# Editing a nanobody against a Stenotrophomonas FecR N-terminal domain-containing protein

The target sequence: MPATAHQQAEFRFARESLARLWRSDMRQAERWARYDLIREHLVRQWPAQATRIDCMMLDWVSALRHPAPPAEATDTVRADPDCAK

The starting nanobody: QVQLQESGGGLVQAGGSLRLSCAASGTTSSILSYGWYRQAPGKEREFVATIFSNGIIDYADSVKGRFTISRDNAKNTVYLQMNSLKPEDTAVYYCAVRPRTAAGARYWGQGTQVTVSS

Co-folded model of the target and the binder:
């Protein structure tokens, strides 16, 4: 398989896994512990992309925590500058 | 290479307050996340609070409403304000820091004891 197709599949699986974590009734400590496991799985495969992976995962979690955009979520200036697109 | 210095622990009566601090040094990178964890004797280390560079703040259910995490990015320092303390909050409290390095490693402090007497 091309490396790009493999990474796309892994990122899609990670996003779906995070969505299941945040839809469940589990304790927040369990969600963040499982978040860390998913992060380590991705970073171990692409260690040079650790910042990209962290930015994507935090964006996904932010959207899952606030599915309707609050007013503060529309502030583009307060985004993490290392993650700005 | 990152060094963490925790402070602010101690003995306090139930209902009291403490403020923990943790200063990170030894990195030129910005900090992706700060966290507070705790470990009581005979138990696993458990999550207490986290604050991320993008503004995400979250807490364990057991401390929500009583504890407040905050940071000072100029000093690379994280704080935990602990109010309405209970005996079950007794534990060694650890700060954790993840700087924005290529490895993305998480660093842990040595811990500070918090003891809440009834």
């Amino acid at each position: 398989m091309p490396a790009t197709a493999h990474q796309q599949a892994e990122f899609r699986f990670a996003r779906e896994s995070l969505a299941r974590l945040w839809r469940s009734d589990m304790r927040q400590a369990e969600r963040w512990a499982r978040y860390d496991l998913i992060r380590e799985h991705l970073v171990r495969q692409w260690p040079a992309q650790a910042t990209r992976i962290d930015c994507m995962m935090l964006d996904w979690v932010s959207a899952l925590r606030h599915p309707a955009p609050p007013a503060e979520a529309t502030d583009t200036v307060r985004a993490d500058p290392d993650c700005a697109k | 290479q990152v060094q963490l210095q925790e402070s602010g622990g101690g003995l306090v009566q139930a209902g009291g307050s403490l403020r923990l601090s943790c200063a990170a040094s030894g990195t030129t990178s910005s900090i992706l996340s700060y966290g507070w964890y705790r470990q009581a004797p005979g138990k696993e280390r458990e999550f207490v609070a986290t604050i991320f560079s993008n503004g995400i703040i979250d807490y364990a259910d057991s401390v929500k409403g009583r504890f407040t995490i905050s940071r000072d990015n100029a000093k690379n320092t994280v704080y935990l304000q602990m109010n309405s303390l209970k005996p079950e909050d007794t534990a060694v409290y650890y700060c954790a820091v993840r700087p924005r390095t290529a490895a993305g490693a998480r660093y842990w402090g040595q811990g500070t004891q918090v003891t809440v007497s009834s």

Residues are numbered sequentially along each chain, without an antibody numbering scheme. All structures and binding effects here are computed, and none is measured.

The nanobody sits across the target's helices and C-terminal loop. Its CDR2 residues Phe52, Ile56 and Asp58 gather around target Trp32. In CDR3, Arg98 and Arg106 pair with target Asp36, while binder Ser30, Ser53 and Arg100 reach the loop carrying target Asp80 and Asp82. Each variant edits the incumbent, the best design so far.

## The target's aspartates

True or false: S53R with R106Q would boost predicted affinity.

Result: False; it goes down, and the starting design stays. Binder Ser53 hydrogen-bonds to target Asp80, and Arg106 forms a salt bridge with target Asp36. The variant has no reliable pose, so extra bulk at 53 and lost charge at 106 are both possible causes.

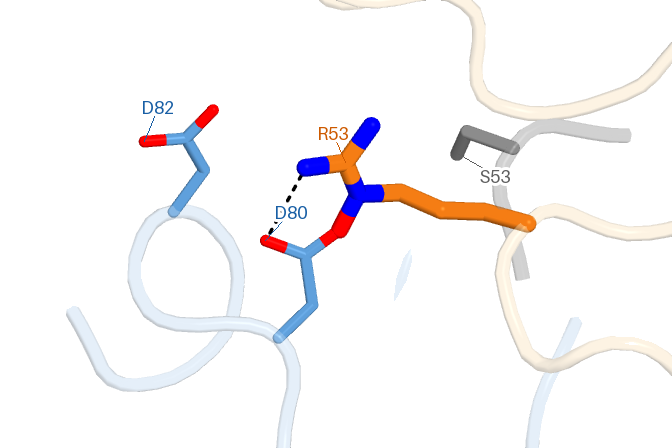
S53R near target Asp80 and Asp82, with the old side chain gray, the new one orange and target residues blue. Only one of the repeated predictions is pictured each time, with dashes for its possible hydrogen bonds; a bond that most other predictions lack is treated as absent in the text.

Which direction does predicted affinity move with S33R and R98I?

Result: Sharply upward, giving a new incumbent. Binder Ser33 has no steady contact, whereas Arg33 forms a salt bridge with target Asp36. Ile98 gives up Arg98's bridge to that aspartate but still rests against target Arg39. Together, the edits probably preserve the charge pairing while relieving repulsion between arginines. Binder Tyr37, Phe52 and Thr101 also gain contacts with target Asp36, Tyr35 and Thr51, respectively, while Ile56 leaves target Trp32.

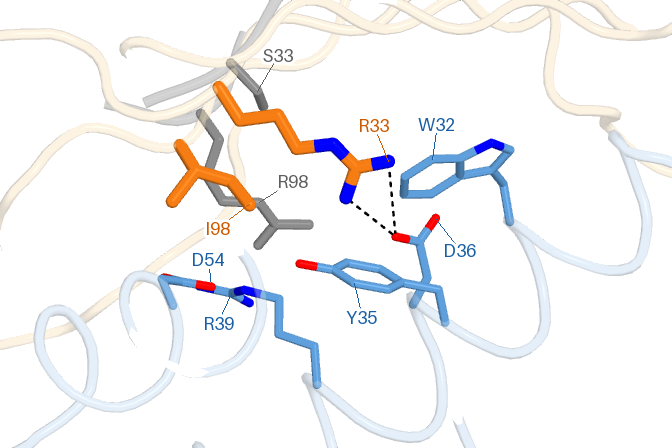
S33R and R98I among target Trp32, Tyr35, Asp36, Arg39 and Asp54.

## CDR2 and its neighbors

Is I57V predicted to harm or help the complex?

Result: Neither; it is roughly neutral, and the incumbent stays. Binder residue 57 hydrogen-bonds to target Arg65 through its backbone, which valine does just as isoleucine does.

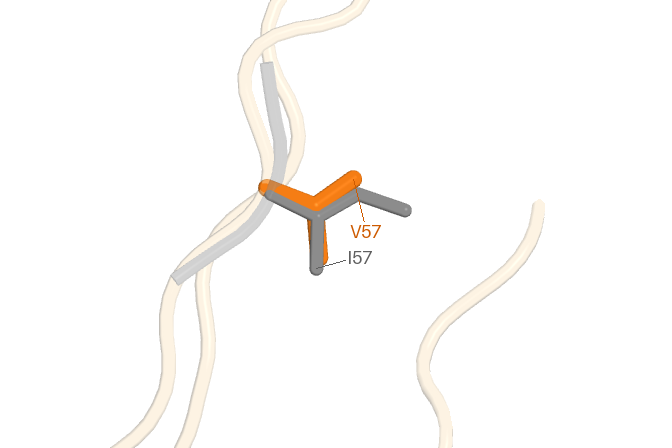
I57V, with no target residue close enough to draw.

True or false: D58L with I98R would raise predicted affinity.

Result: False; it falls steeply, and the edits are dropped. Binder Asp58 hydrogen-bonds to target Gln28 and Trp32 and forms a salt bridge with target Arg65. Leucine's side chain can do none of this, and Arg98 returns a positive charge to the position beside target Arg39. Either could explain why no convincing pose emerges.

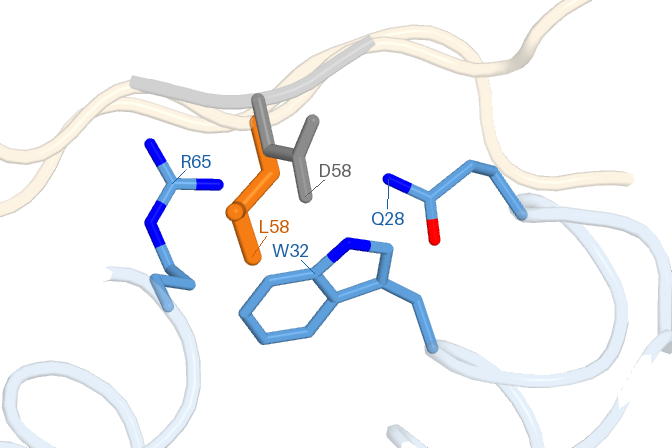
D58L laid onto the incumbent's pose, near target Gln28, Trp32 and Arg65.

Where does modelled affinity go with L32Y, R33I and S53F?

Result: Far downward, so the incumbent holds. Binder Leu32 lies against target Asp54, Arg33 pairs with target Asp36, and Ser53 bonds to target Asp80. The variant removes a charge and adds bulky rings, but its placement is too uncertain to say which matters.

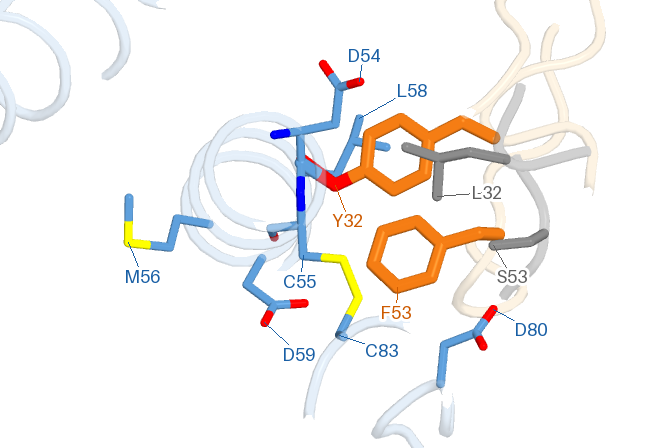
L32Y and S53F near target residues including Asp54, Leu58, Asp80 and Cys83.

Are R33Y, T50S and D58I expected to harm or help?

Result: Very harmful; none is kept. The binder loses the charges that pair with target Asp36 and Arg65, and serine trims a methyl group from Thr50, which touches target Trp32. The lost salt bridges are plausible causes, though no dependable pose confirms it.

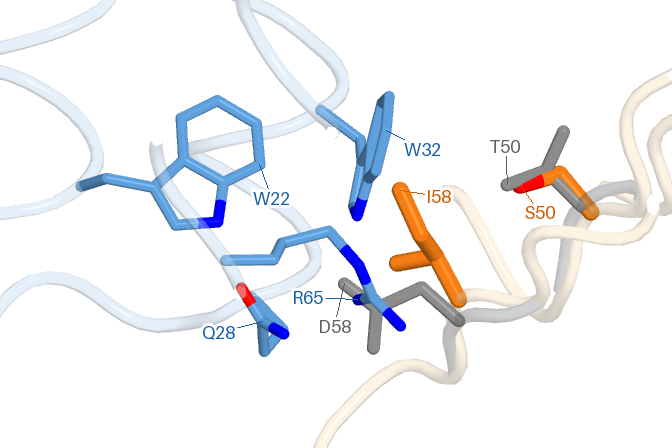
D58I and T50S laid onto the incumbent's pose, near target Trp22, Gln28, Trp32 and Arg65.

True or false: I57L would strengthen predicted binding.

Result: False; it stays about level, and Ile57 remains. Leucine keeps the backbone bond to target Arg65, again suggesting that side-chain shape matters little here.

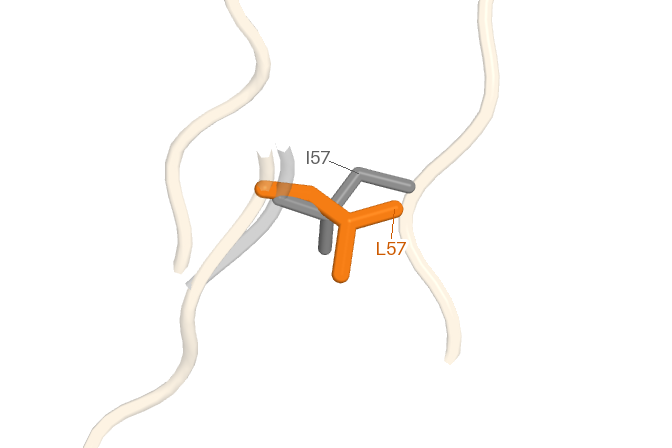
I57L, with no target residue near enough to show.

Which way does predicted affinity move with S30D and I57S?

Result: Downward, and the pair is discarded. Binder Ser57 retains the backbone bond to target Arg65. In CDR1, however, Ser30's hydrogen bond to target Asp82 gives way to neighboring negative charges, the likelier problem. The pose shifts: binder Tyr37, Asp58 and Ile98 lose contacts with target Asp36, Gln28 and Arg39, respectively. Binder Leu32 now meets that arginine, and Tyr59 and Asp61 bond to the glutamine.

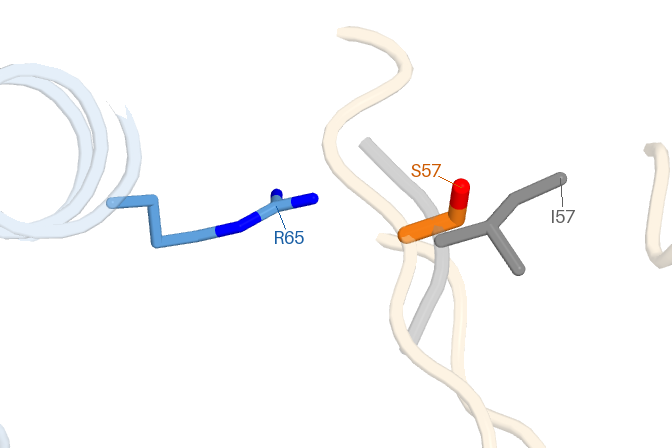
I57S beside target Arg65.

Is D58L alone harmful or helpful to the modelled complex?

Result: Very harmful, so Asp58 stays. This edit by itself leaves no credible pose. Leucine is similar in size to aspartate, which suggests that the binder needs the carboxylate's bonds to target Gln28, Trp32 and Arg65.

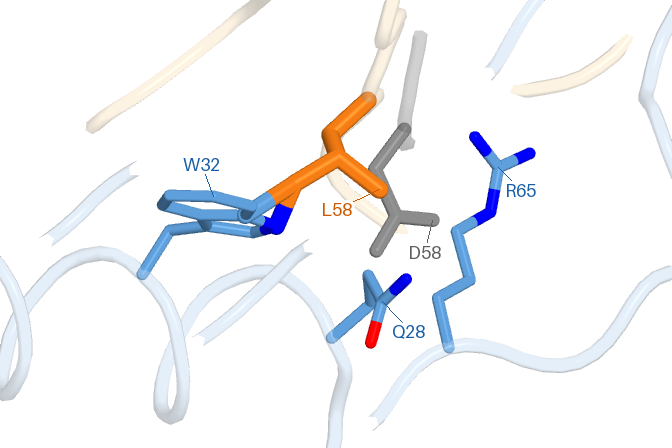
D58L beside target Gln28, Trp32 and Arg65.

True or false: F52H, Y59F and R106S would improve predicted affinity.

Result: False; it drops a long way, and the incumbent stands. Binder Phe52 nestles against target Trp32, Tyr35 and Leu58, a hydrophobic patch that may suit the more polar histidine poorly. Serine cannot replace Arg106's salt bridge to target Asp36, while Tyr59 only grazes target Gln28. The pose is unresolved, and the effects cannot be separated.

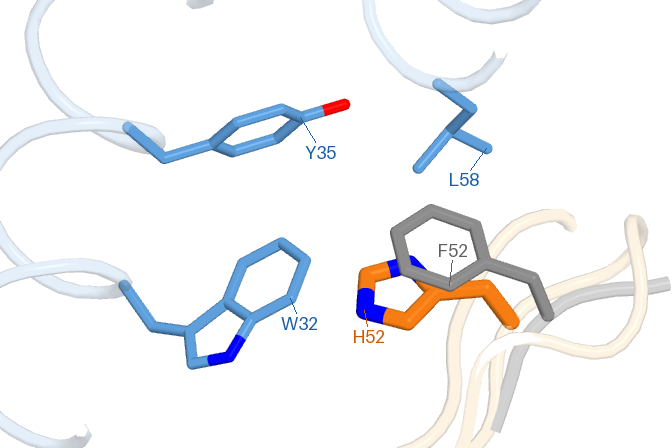
F52H beside target Trp32, Tyr35 and Leu58.

Which direction does computed affinity take with D58Q, R100K and R106Y?

Result: Steeply downward; all are dropped. Glutamine can hydrogen-bond but lacks Asp58's charge for target Arg65, and tyrosine lacks Arg106's charge for target Asp36. Lysine preserves the charge of Arg100, which leans on target Asp82. Without a reliable pose, the lost salt bridges remain only the leading suspects.

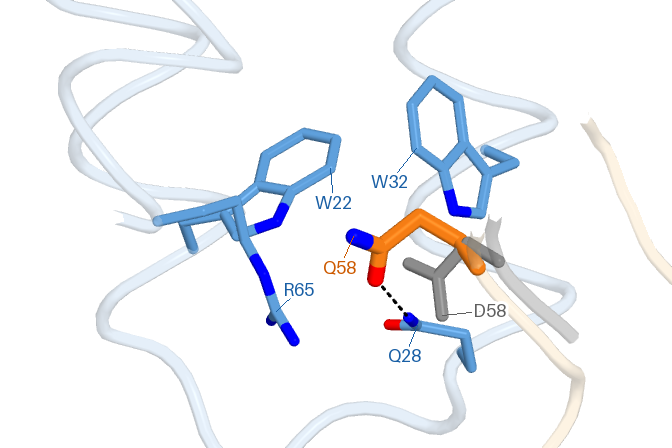
D58Q near target Trp22, Gln28, Trp32 and Arg65.

Are D58R and T101I predicted to hurt or help?

Result: They hurt badly, leaving the incumbent in place. No clear pose emerges, but reversing the charge at binder position 58 would probably repel target Arg65. Binder Thr101 bonds to target Thr51 through its backbone, which isoleucine could in principle also do.

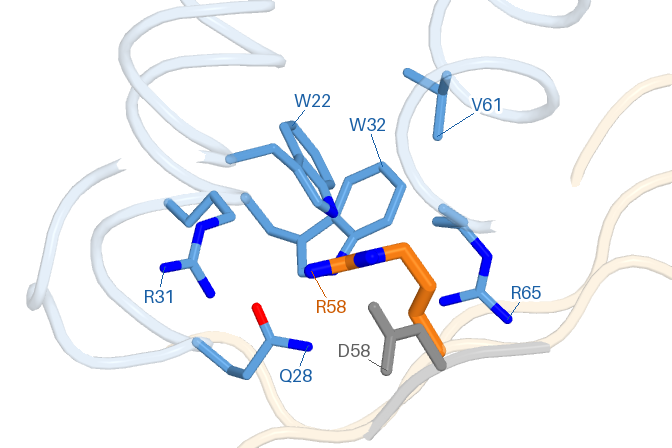
D58R laid onto the incumbent's pose, near target residues including Gln28, Arg31, Trp32 and Arg65.

## The target's C-terminal loop

True or false: S30R would boost predicted affinity.

Result: True; it goes up, and this variant becomes the incumbent. Where binder Ser30 offers target Asp82 a hydrogen bond, Arg30 lies against it and forms a salt bridge. Charge pairing is the likely benefit, consistent with the poorer showing of the variant carrying Asp30.

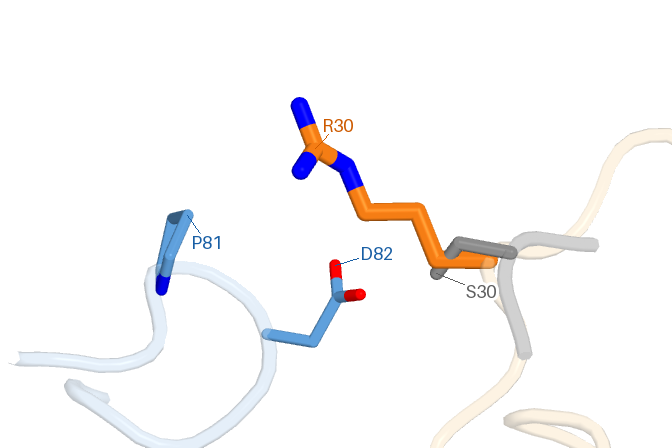
S30R beside target Pro81 and Asp82.

Where does predicted affinity move with S53I, I57T and R100K?

Result: Upward, and all three carry forward. Binder Ile53 trades serine's hydrogen bond to target Asp80 for nonpolar contact with target Cys83. Lys100 leaves Arg100's partner, target Asp82, to touch target Thr51 and bond to the backbone of Cys83 and Lys85. Thr57 keeps the backbone bond to target Arg65. Elsewhere, binder Leu32 regains target Asp54, and Ile56 loses target Leu58. A better fit to the loop may explain the gain, but no edit earns individual credit.

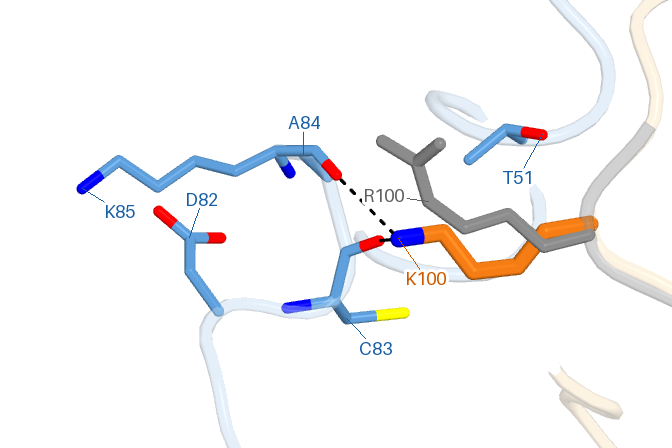
R100K among target Thr51, Asp82, Cys83, Ala84 and Lys85.

## Around the target's Trp32

Are I56W, D58Q and A102T harmful or helpful in the prediction?

Result: Very harmful, and none is retained. Tryptophan may crowd the spot where binder Ile56 meets target Ser62 and Arg65, and Gln58 again removes the charge facing that arginine. Binder Ala102 only brushes target Pro47 through Ala50. With no trustworthy pose, the causes stay uncertain.

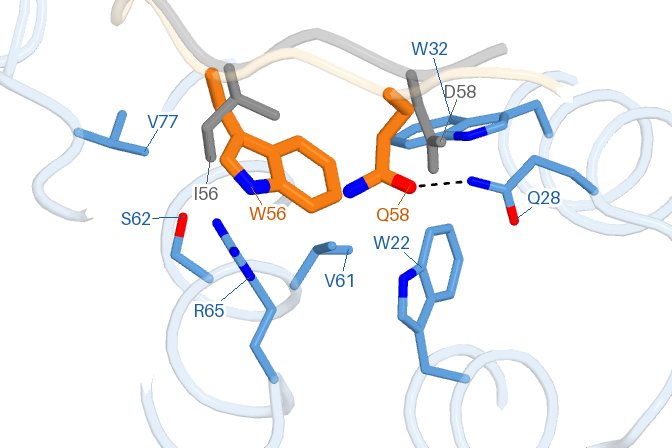
I56W and D58Q near target residues including Gln28, Trp32, Ser62 and Arg65.

True or false: T50I would increase predicted affinity.

Result: False; it stays about level, so Thr50 remains. Both binder side chains touch target Trp32. Any benefit from a more hydrophobic contact may be offset as binder Tyr37 loses its bond to target Asp36 and Arg33 sits close to the like-charged target Arg39.

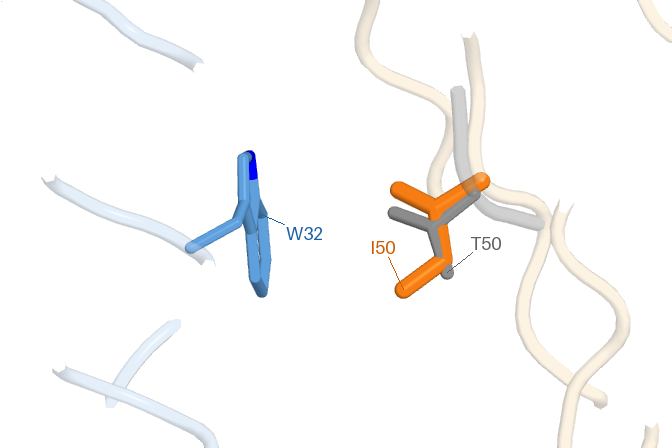
T50I beside target Trp32.

## What this target wants

The best design carries S30R, S33R, S53I, I57T, R98I and R100K. It has a confidently modelled interface and is predicted to bind far better than the start.

Its sequence: QVQLQESGGGLVQAGGSLRLSCAASGTTSRILRYGWYRQAPGKEREFVATIFINGITDYADSVKGRFTISRDNAKNTVYLQMNSLKPEDTAVYYCAVIPKTAAGARYWGQGTQVTVSS

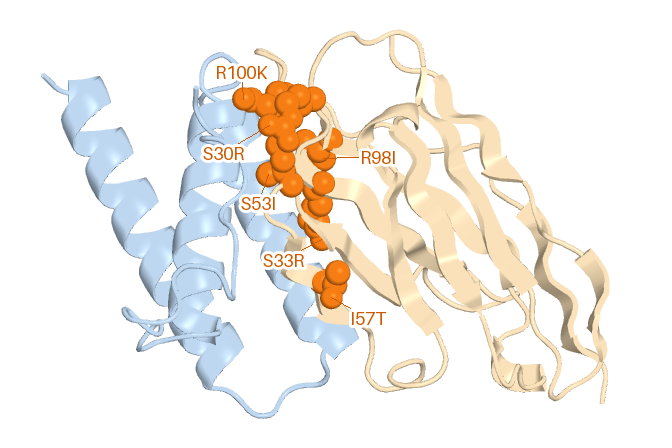
The final complex, with the target pale blue, the binder pale orange and side chains that differ from the start as orange spheres.

The predictions favor aspartate at binder position 58, facing target Gln28, Trp32 and Arg65. Every variant replacing it fares far worse, although only leucine is tested alone. Around it, binder Phe47, Thr50 and Phe52 cover target Trp32 with aromatic or compact side chains. Binder Arg33 and Arg106 supply positive charge to target Asp36, supported by Tyr37's hydrogen bond, while uncharged Ile98 meets target Arg39.

At the target's C-terminal loop, the predictions favor binder Ile53 and Lys100, on evidence from a combined variant. They also favor Arg30, though its salt bridge to target Asp82 is not among the final design's contacts. Binder position 57 works through its backbone and appears tolerant.

The predictions argue against removing the charges at binder positions 33, 58 and 106, and against placing like charges beside target Arg39, Arg65 or Asp82.